# Mutating a minibinder against a Runella recombinase family protein

Target, a recombinase family protein from Runella: MRIVGFTREISEPFEKSAIQAITDEIVIGGSGDLEKTVESLQAGDSLVIYKLFRLGNHLSIINRNVRLVIDKGIILKSLTEGIDSSTPDGKRQIELITHLALQTTEESVRSLTQGRKAAVEKGVKLGPQKGTLYKFQDIAEQVYQMYLTKQHTMEEIRTHFGIGSRGTVYKIIKLFENPPGDGG

Starting binder: PPGPSLGFFRLLYQHIMGKPDEPDEEADKKIENLLKKDPSIAKKSLEMPPEEFIKMFIKKVRAL

Folding the sequences together gives this model.
């Protein structure tokens, strides 16, 4: 049973020493080093971090990384939040994080479509179009950023994100180009 | 004491407000005040259906 700490190169005072109180095996690095660390761990091993923000700078990214760790059977301990995924309380806290990530992602998609949705919602009852947007809402920003580089075709973007059709990629891009209400 | 730590509620707060970089000390003040004014939040975080708790907590945080 391994216990491995992870922290970023830039850390808070006492962050490293707090992890060192639990384990001497500490990885310092970025997202690639985190990925390698998780890849090296087995079910029953532990990953110790100071804050969940060490797993990402956005809750959807944090939630995705938490799920990757947990689904592999790795015990996640995050010190400042008091999370231990091996306990009922820790599992509950992770469940709350998941629901928050989902709720705020849904709000972001809704905000982006609100101006056009007022016109469409009057006569539209098509669940599939809504379902498509909700399926991809966690990656929509990334899809749009890749599109903005102008270095990739729609087929390359589709394939990269595992999207079923180029039409769906176009829908995602159109929603991001024309955000509702906040055109400032 | 029963319920999630202050740090857990701070995480939720910082995300809800779109302020992941807000200094912990400033976020802590706001969250401590919220939890003192409504002590039931800590118990509800453990007992309510997760979706219901999150919807309620978002409203309370956004009202700060």
């Amino acid at each position: 049973m391994r216990i491995v700490g992870f922290t970023r190169e830039i850390s808070e005072p006492f962050e490293k020493s707090a992890i060192q109180a639990i384990t001497d095996e500490i990885v310092i690095g970025g997202s690639g080093d985190l990925e390698k660390t998780v890849e090296s761990l087995q079910a029953g091993d532990s990953l110790v971090i100071y804050k969940l923000f060490r797993l990402g700078n956005h809750l959807s990214i944090i939630n995705r990384n938490v799920r990757l760790v947990i689904d592999k059977g790795i015990i996640l301990k995050s010190l400042t939040e008091g999370i231990d995924s091996s306990t009922p309380d820790g599992k509950r806290q992770i469940e709350l994080i998941t629901h928050l990530a989902l709720q705020t992602t849904e709000e972001s998609v809704r905000s982006l479509t609100q101006g056009r949705k007022a016109a469409v919602e009057k006569g539209v009852k098509l669940g599939p179009q809504k379902g498509t947007l909700y399926k991809f809402q966690d990656i929509a920003e990334q899809v749009y950023q890749m599109y903005l580089t102008k270095q990739h075709t729609m087929e390359e973007i589709r394939t990269h994100f595992g999207i079923g059709s180029r039409g769906t990629v176009y829908k995602i891009i159109k929603l991001f180009e024309n955000p509702p209400g906040d055109g400032g | 004491p029963p319920g999630p730590s202050l740090g857990f509620f701070r995480l939720l707060y910082q995300h809800i407000m779109g302020k992941p970089d807000e200094p912990d000390e400033e976020a802590d003040k706001k969250i401590e005040n919220l939890l003192k004014k409504d002590p039931s939040i800590a118990k509800k975080s453990l007992e309510m259906p997760p979706e219901e708790f999150i919807k309620m907590f978002i409203k309370k945080v956004r009202a700060l």

All structures and binding outcomes here were predicted by computation, and none was measured in an experiment.

## Design 1: E47P

In the starting binder, the first baseline, E47 sat in helix 3 and only grazed target R92. The predicted call on E47P: worse. Proline kept that faint contact, so the cost may have come from the backbone, since proline restricts its shape and lacks the amide hydrogen used in helical hydrogen bonds. The mutation was dropped.

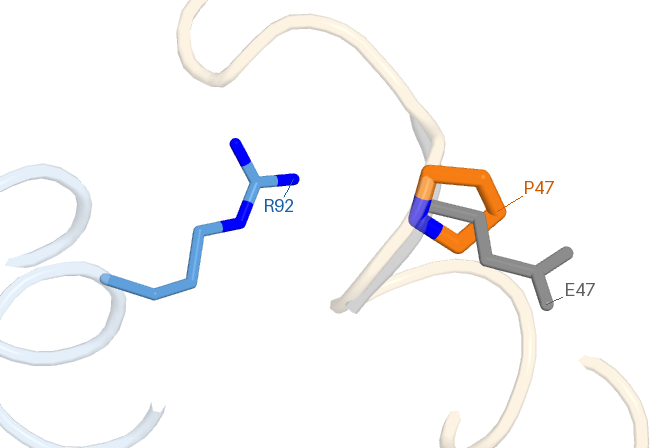
E47P beside target R92, with the old side chain in gray, the new one in orange and target residues in blue. Here and below, any dashes link polar atoms that lie close in one sampled model; the text counts only contacts that most of the models share.

## Design 2: L12I

Binder L12, in helix 1, rested against target L100. According to the prediction, L12I made the binder worse at holding the target. Isoleucine still met L100, but binder I54, K55 and I58 in helix 4 lost contact with target H99, Q103 and L100, respectively. Branching nearer the backbone may have disturbed how the two binder helices sat together. Leucine stayed.

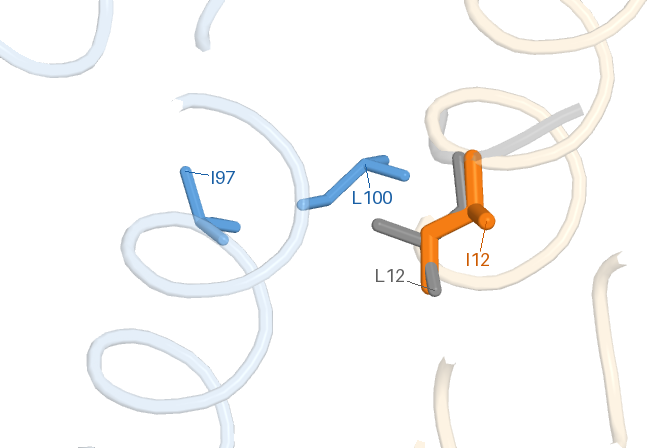
L12I with target I97 and L100.

## Design 3: L12K

The same leucine next to target L100 became a positively charged lysine. With L12K, the modelled complex seemed far more loosely bound. Lysine also reached L100, but binder L11 lost target I97. The likely penalty was a charge placed among hydrophobic side chains, and L12 was again retained.

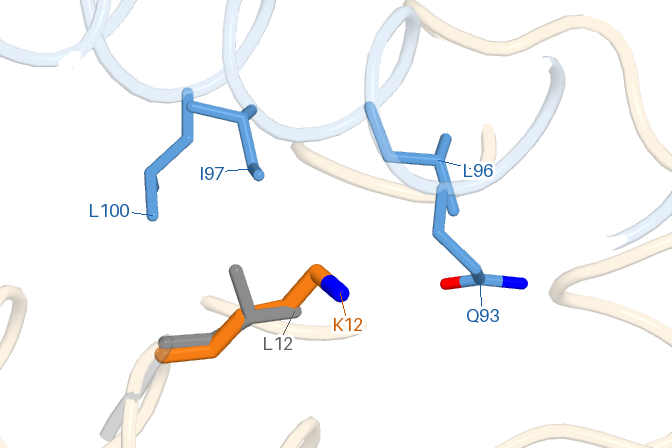
L12K with target Q93, L96, I97 and L100.

## Design 4: E47Q

This mutation removed the charge from binder E47, at the fringe of target R92. The variant and the baseline were predicted to bind about equally. Glutamine brushed R92 just as lightly, suggesting that the opposite charges had contributed little. The baseline was unchanged.

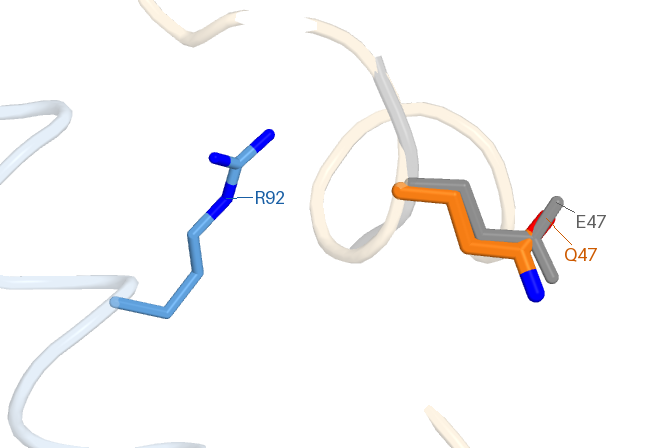
E47Q near target R92.

## Design 5: P4F

Binder P4, in the loop before helix 1, lay against target Q93. The prediction suggested that P4F made the binder more potent at binding than the baseline. Phenylalanine kept Q93 and added target D89 and R92. Even charged side chains have nonpolar stretches, which a broad ring could plausibly cover. The P4F design became the baseline.

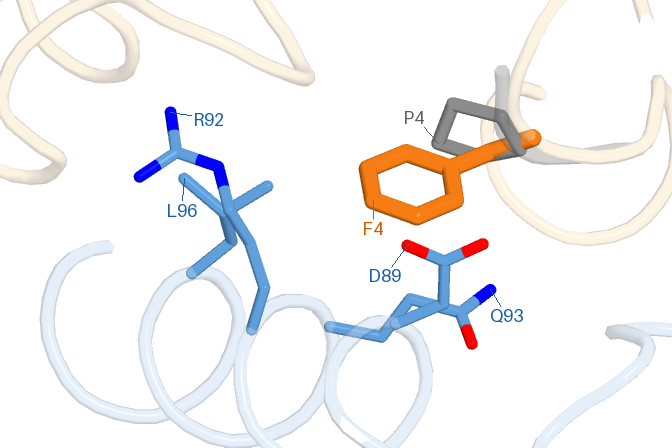
P4F with target D89, R92, Q93 and L96.

## Design 6: F53M

The binder's F53, in helix 4, contacted target L96. The computed verdict on F53M: no real difference. Methionine preserved the contact, apparently an adequate hydrophobic substitute. Elsewhere, binder D21 replaced D24 in a salt bridge to target K51 and also engaged target F53 and R54. The mutation was not kept.

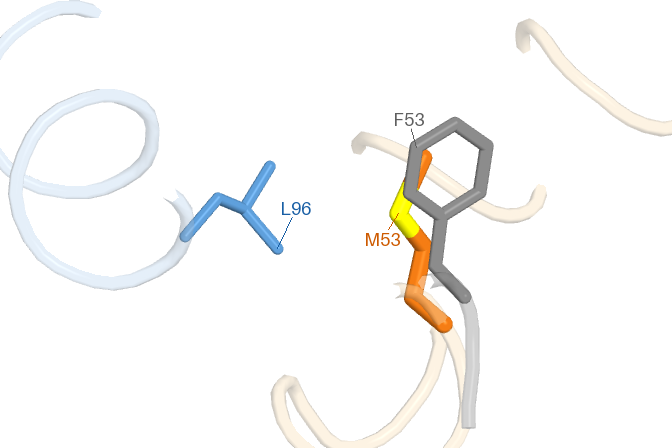
Binder mutation F53M beside target L96.

## Design 7: E51Q

Binder E51, also in helix 4, skimmed target H99. E51Q was predicted to leave the binder about as good at holding the target. The contact remained marginal, so the charge probably mattered little here. Glutamate stayed.

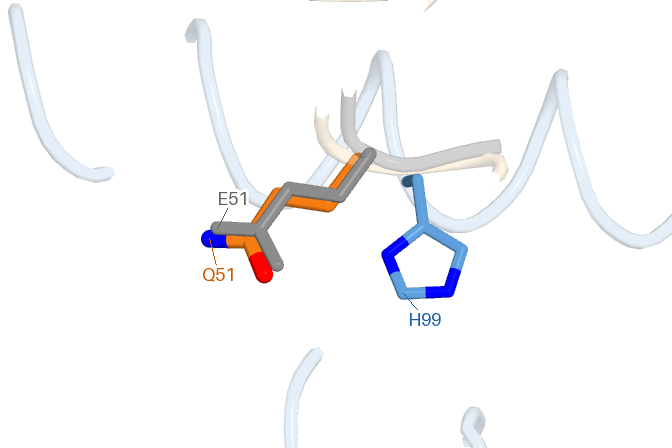
E51Q near target H99.

## Design 8: S45Y

Binder S45, in helix 3, hydrogen-bonded through its backbone to target R92. With S45Y, the predicted complex appeared more loosely bound. Tyrosine kept that bond, added one to target D89 and leaned on target L96, but binder F4 lost its contacts with target D89, R92 and Q93. The two rings probably competed for one patch, a reminder that new contacts can displace useful ones. The mutation was discarded.

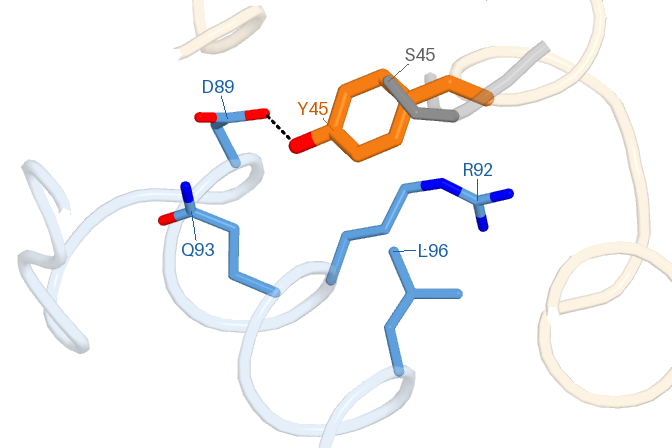
S45Y with target D89, R92, Q93 and L96.

## Design 9: E47L

Binder E47, barely within reach of target R92, was exchanged for hydrophobic leucine. Set against the baseline, the variant was computed to bind about the same. Leucine made no firmer contact, so its nonpolar surface presumably went unused. It was not adopted.

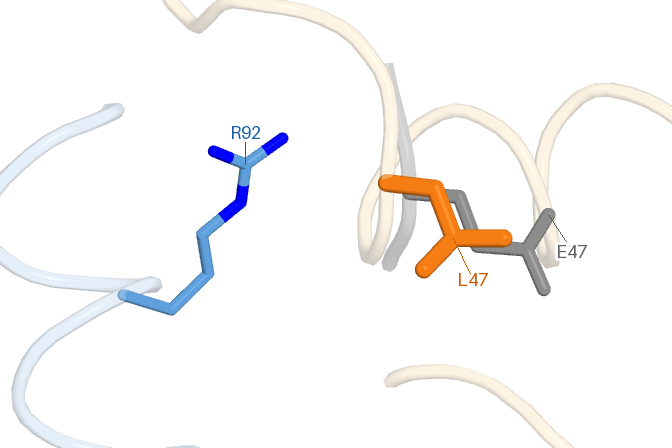
E47L near target R92.

## Design 10: E47Q

Glutamine again replaced binder E47 near target R92, this time in the baseline carrying P4F. The predicted binding was about as potent as before. The contact stayed faint, as in design 4, and the baseline stood.

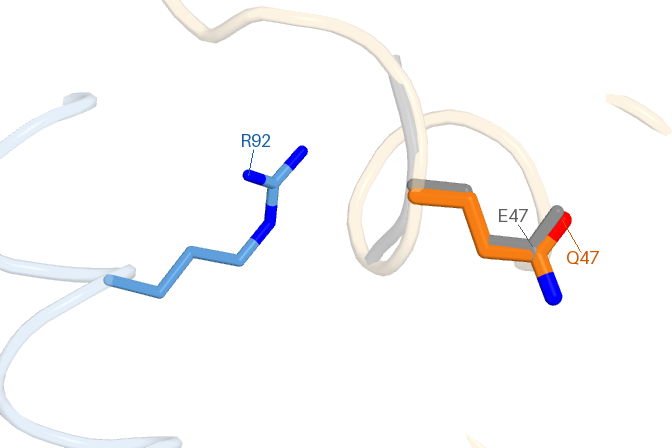
E47Q alongside target R92.

## Design 11: E47M

Flexible methionine was next in place of binder E47, on the edge of target R92. The predicted call: essentially no difference. It too only grazed R92 and was not kept. The position seemed indifferent to these side chains, which supported a backbone explanation for the proline result.

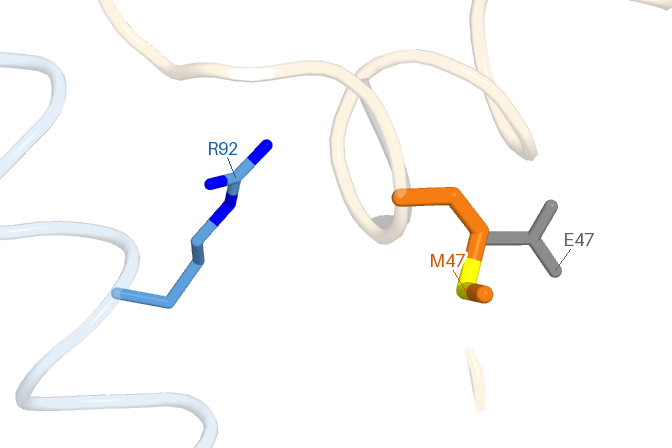
E47M near target R92.

## Design 12: M48Y

Binder M48, in the loop between helices 3 and 4, made a backbone hydrogen bond to target R92. By the prediction, M48Y left the binder neither clearly better nor worse at holding the target. The bond survived, as backbone interactions often do, and the ring found no new partner. Methionine remained.

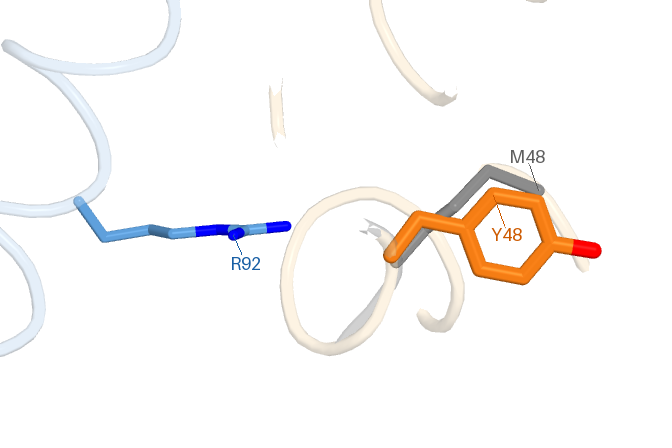
M48Y beside target R92.

## Design 13: H15L

Binder H15, in helix 1, sat against target L59 and L100. With H15L, the modelled complex seemed more tightly bound. Leucine kept both neighbors and added target F53, and it probably suited this hydrophobic patch better than polar histidine had. The surroundings also shifted: binder D21 gained a salt bridge to target K51, while binder L11 and L12 lost target I97 and L100, respectively. P4F/H15L became the baseline.

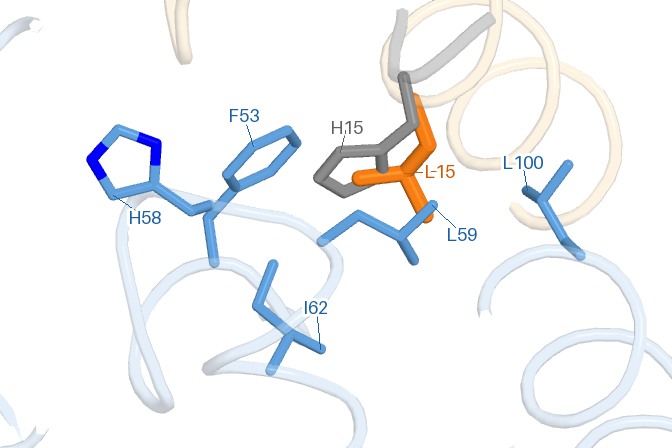
H15L with target F53, H58, L59, I62 and L100.

## Design 14: L46E

Binder L46, in helix 3, had only glancing contact with target D89 and R92. The L46E variant was expected to bind about as well as the baseline. Glutamate put a negative charge near D89, but solvent may have screened the repulsion at this edge of the interface. The mutation was left out.

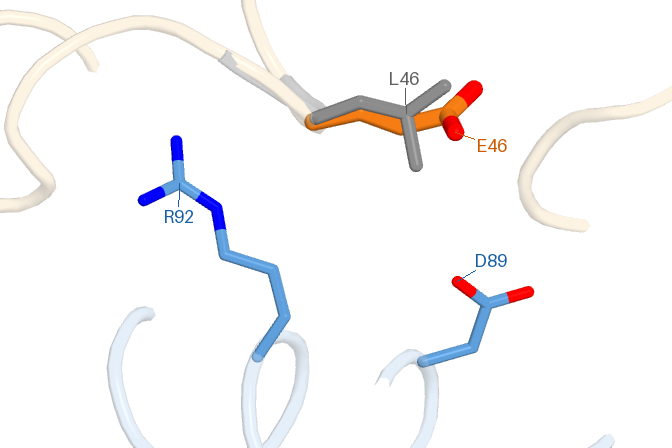
L46E near target D89 and R92.

## Design 15: I54F

Binder I54, in helix 4, nestled against target L96, H99 and L100. I54F gave a binder of roughly equal predicted potency. The ring kept those partners and binder P50 gained target L96, but binder F53, K55 and I58 lost target L96, Q103 and L100, respectively. The extra bulk seemed to redistribute packing without improving it, and isoleucine stayed.

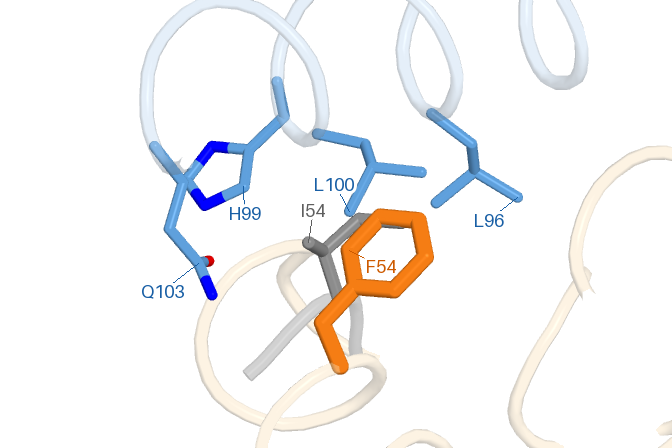
I54F with target L96, H99, L100 and Q103.

## Design 16: L11F

Binder L11, in helix 1, touched target L52, F53 and E81. The computed call on L11F: about the same. Phenylalanine retained these and also reached target I62 and I97. The contacts did not explain why this brought no benefit. The baseline kept leucine.

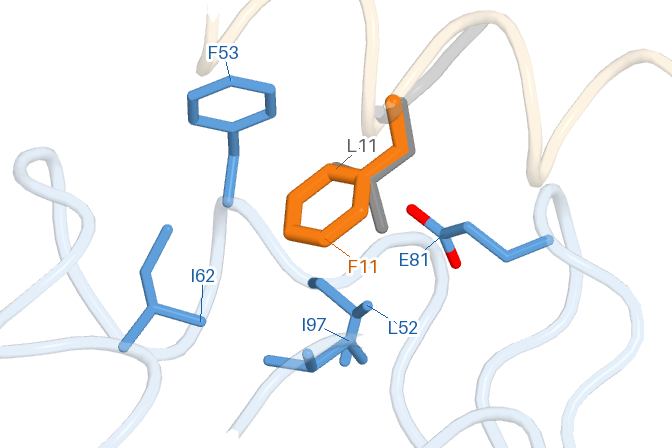
L11F with target L52, F53, I62, E81 and I97.

## Design 17: D21M

Binder loop residue D21 formed salt bridges with target K51 and R54, lay against target K51 and F53, and sat near the like charge of target E12. According to the prediction, D21M hardly changed the binder's hold. Methionine made no lasting contact, but binder P20 picked up target F53 and binder D24 paired with target K51. These neighbors plausibly compensated. The mutation was not carried forward.

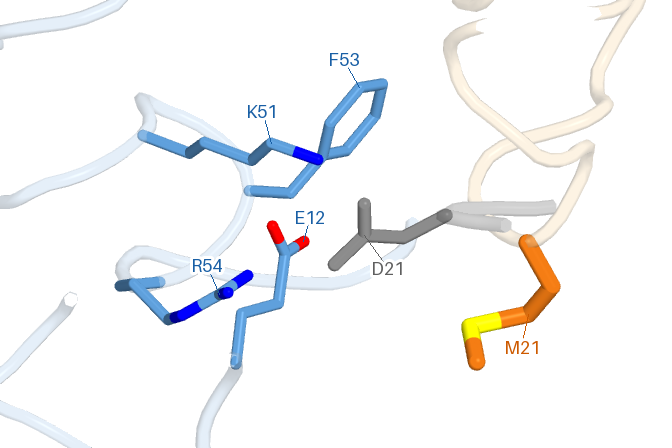
D21M with target E12, K51, F53 and R54.

## Design 18: F8Q

Binder F8, in helix 1, fitted among target E81, Q93, L96 and I97. With F8Q, the predicted complex looked far more loosely bound. Glutamine retained only Q93, to which it added a backbone hydrogen bond. That bond probably could not repay the loss of aromatic packing against L96 and I97. Phenylalanine was retained.

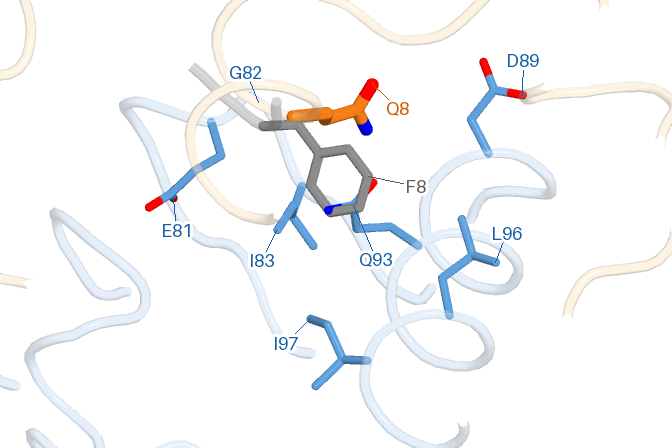
F8Q with surrounding target residues, including E81, Q93, L96 and I97.

## The final design and what the target favored

The best design carried P4F/H15L and was predicted to bind far better than the starting binder, with a confidently modelled interface.

Final binder: PPGFSLGFFRLLYQLIMGKPDEPDEEADKKIENLLKKDPSIAKKSLEMPPEEFIKMFIKKVRAL

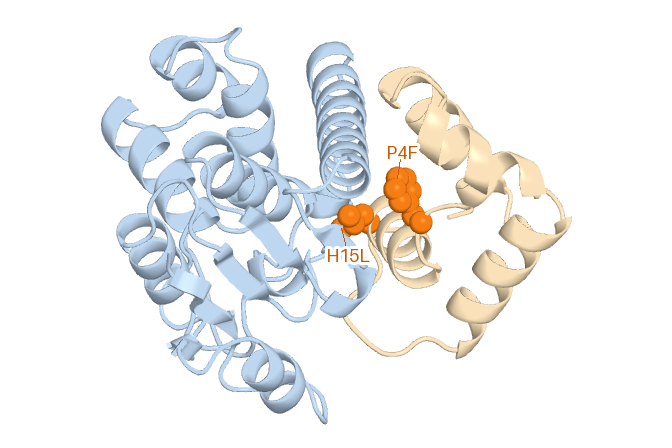
The final complex, with the target in pale blue, the binder in pale orange and the side chains changed by P4F/H15L as orange spheres.

The predictions favored hydrophobic coverage of target F53, L59, L96, I97 and L100. In binder helix 1, that meant an aromatic ring at position 8, leucine at 12 and 15, and leucine or phenylalanine at 11. Phenylalanine at binder position 4 extended the contact over target D89, R92 and Q93. Binder helix 4 supplied nonpolar side chains at 53, 54 and 58, with some freedom of shape at 53 and 54.

Around this core, the backbones of binder residues 44, 45 and 48 bonded to target R92, and binder R62 paired with target E107, although neither interaction was tested by removal. The substitutions tried at binder positions 21, 46, 47, 48 and 51 offered no predicted gain. The binder changes that the predictions argued against were, above all, polar glutamine at 8 and charged lysine at 12, followed by isoleucine at 12, proline at 47 and a bulky tyrosine at 45 alongside F4.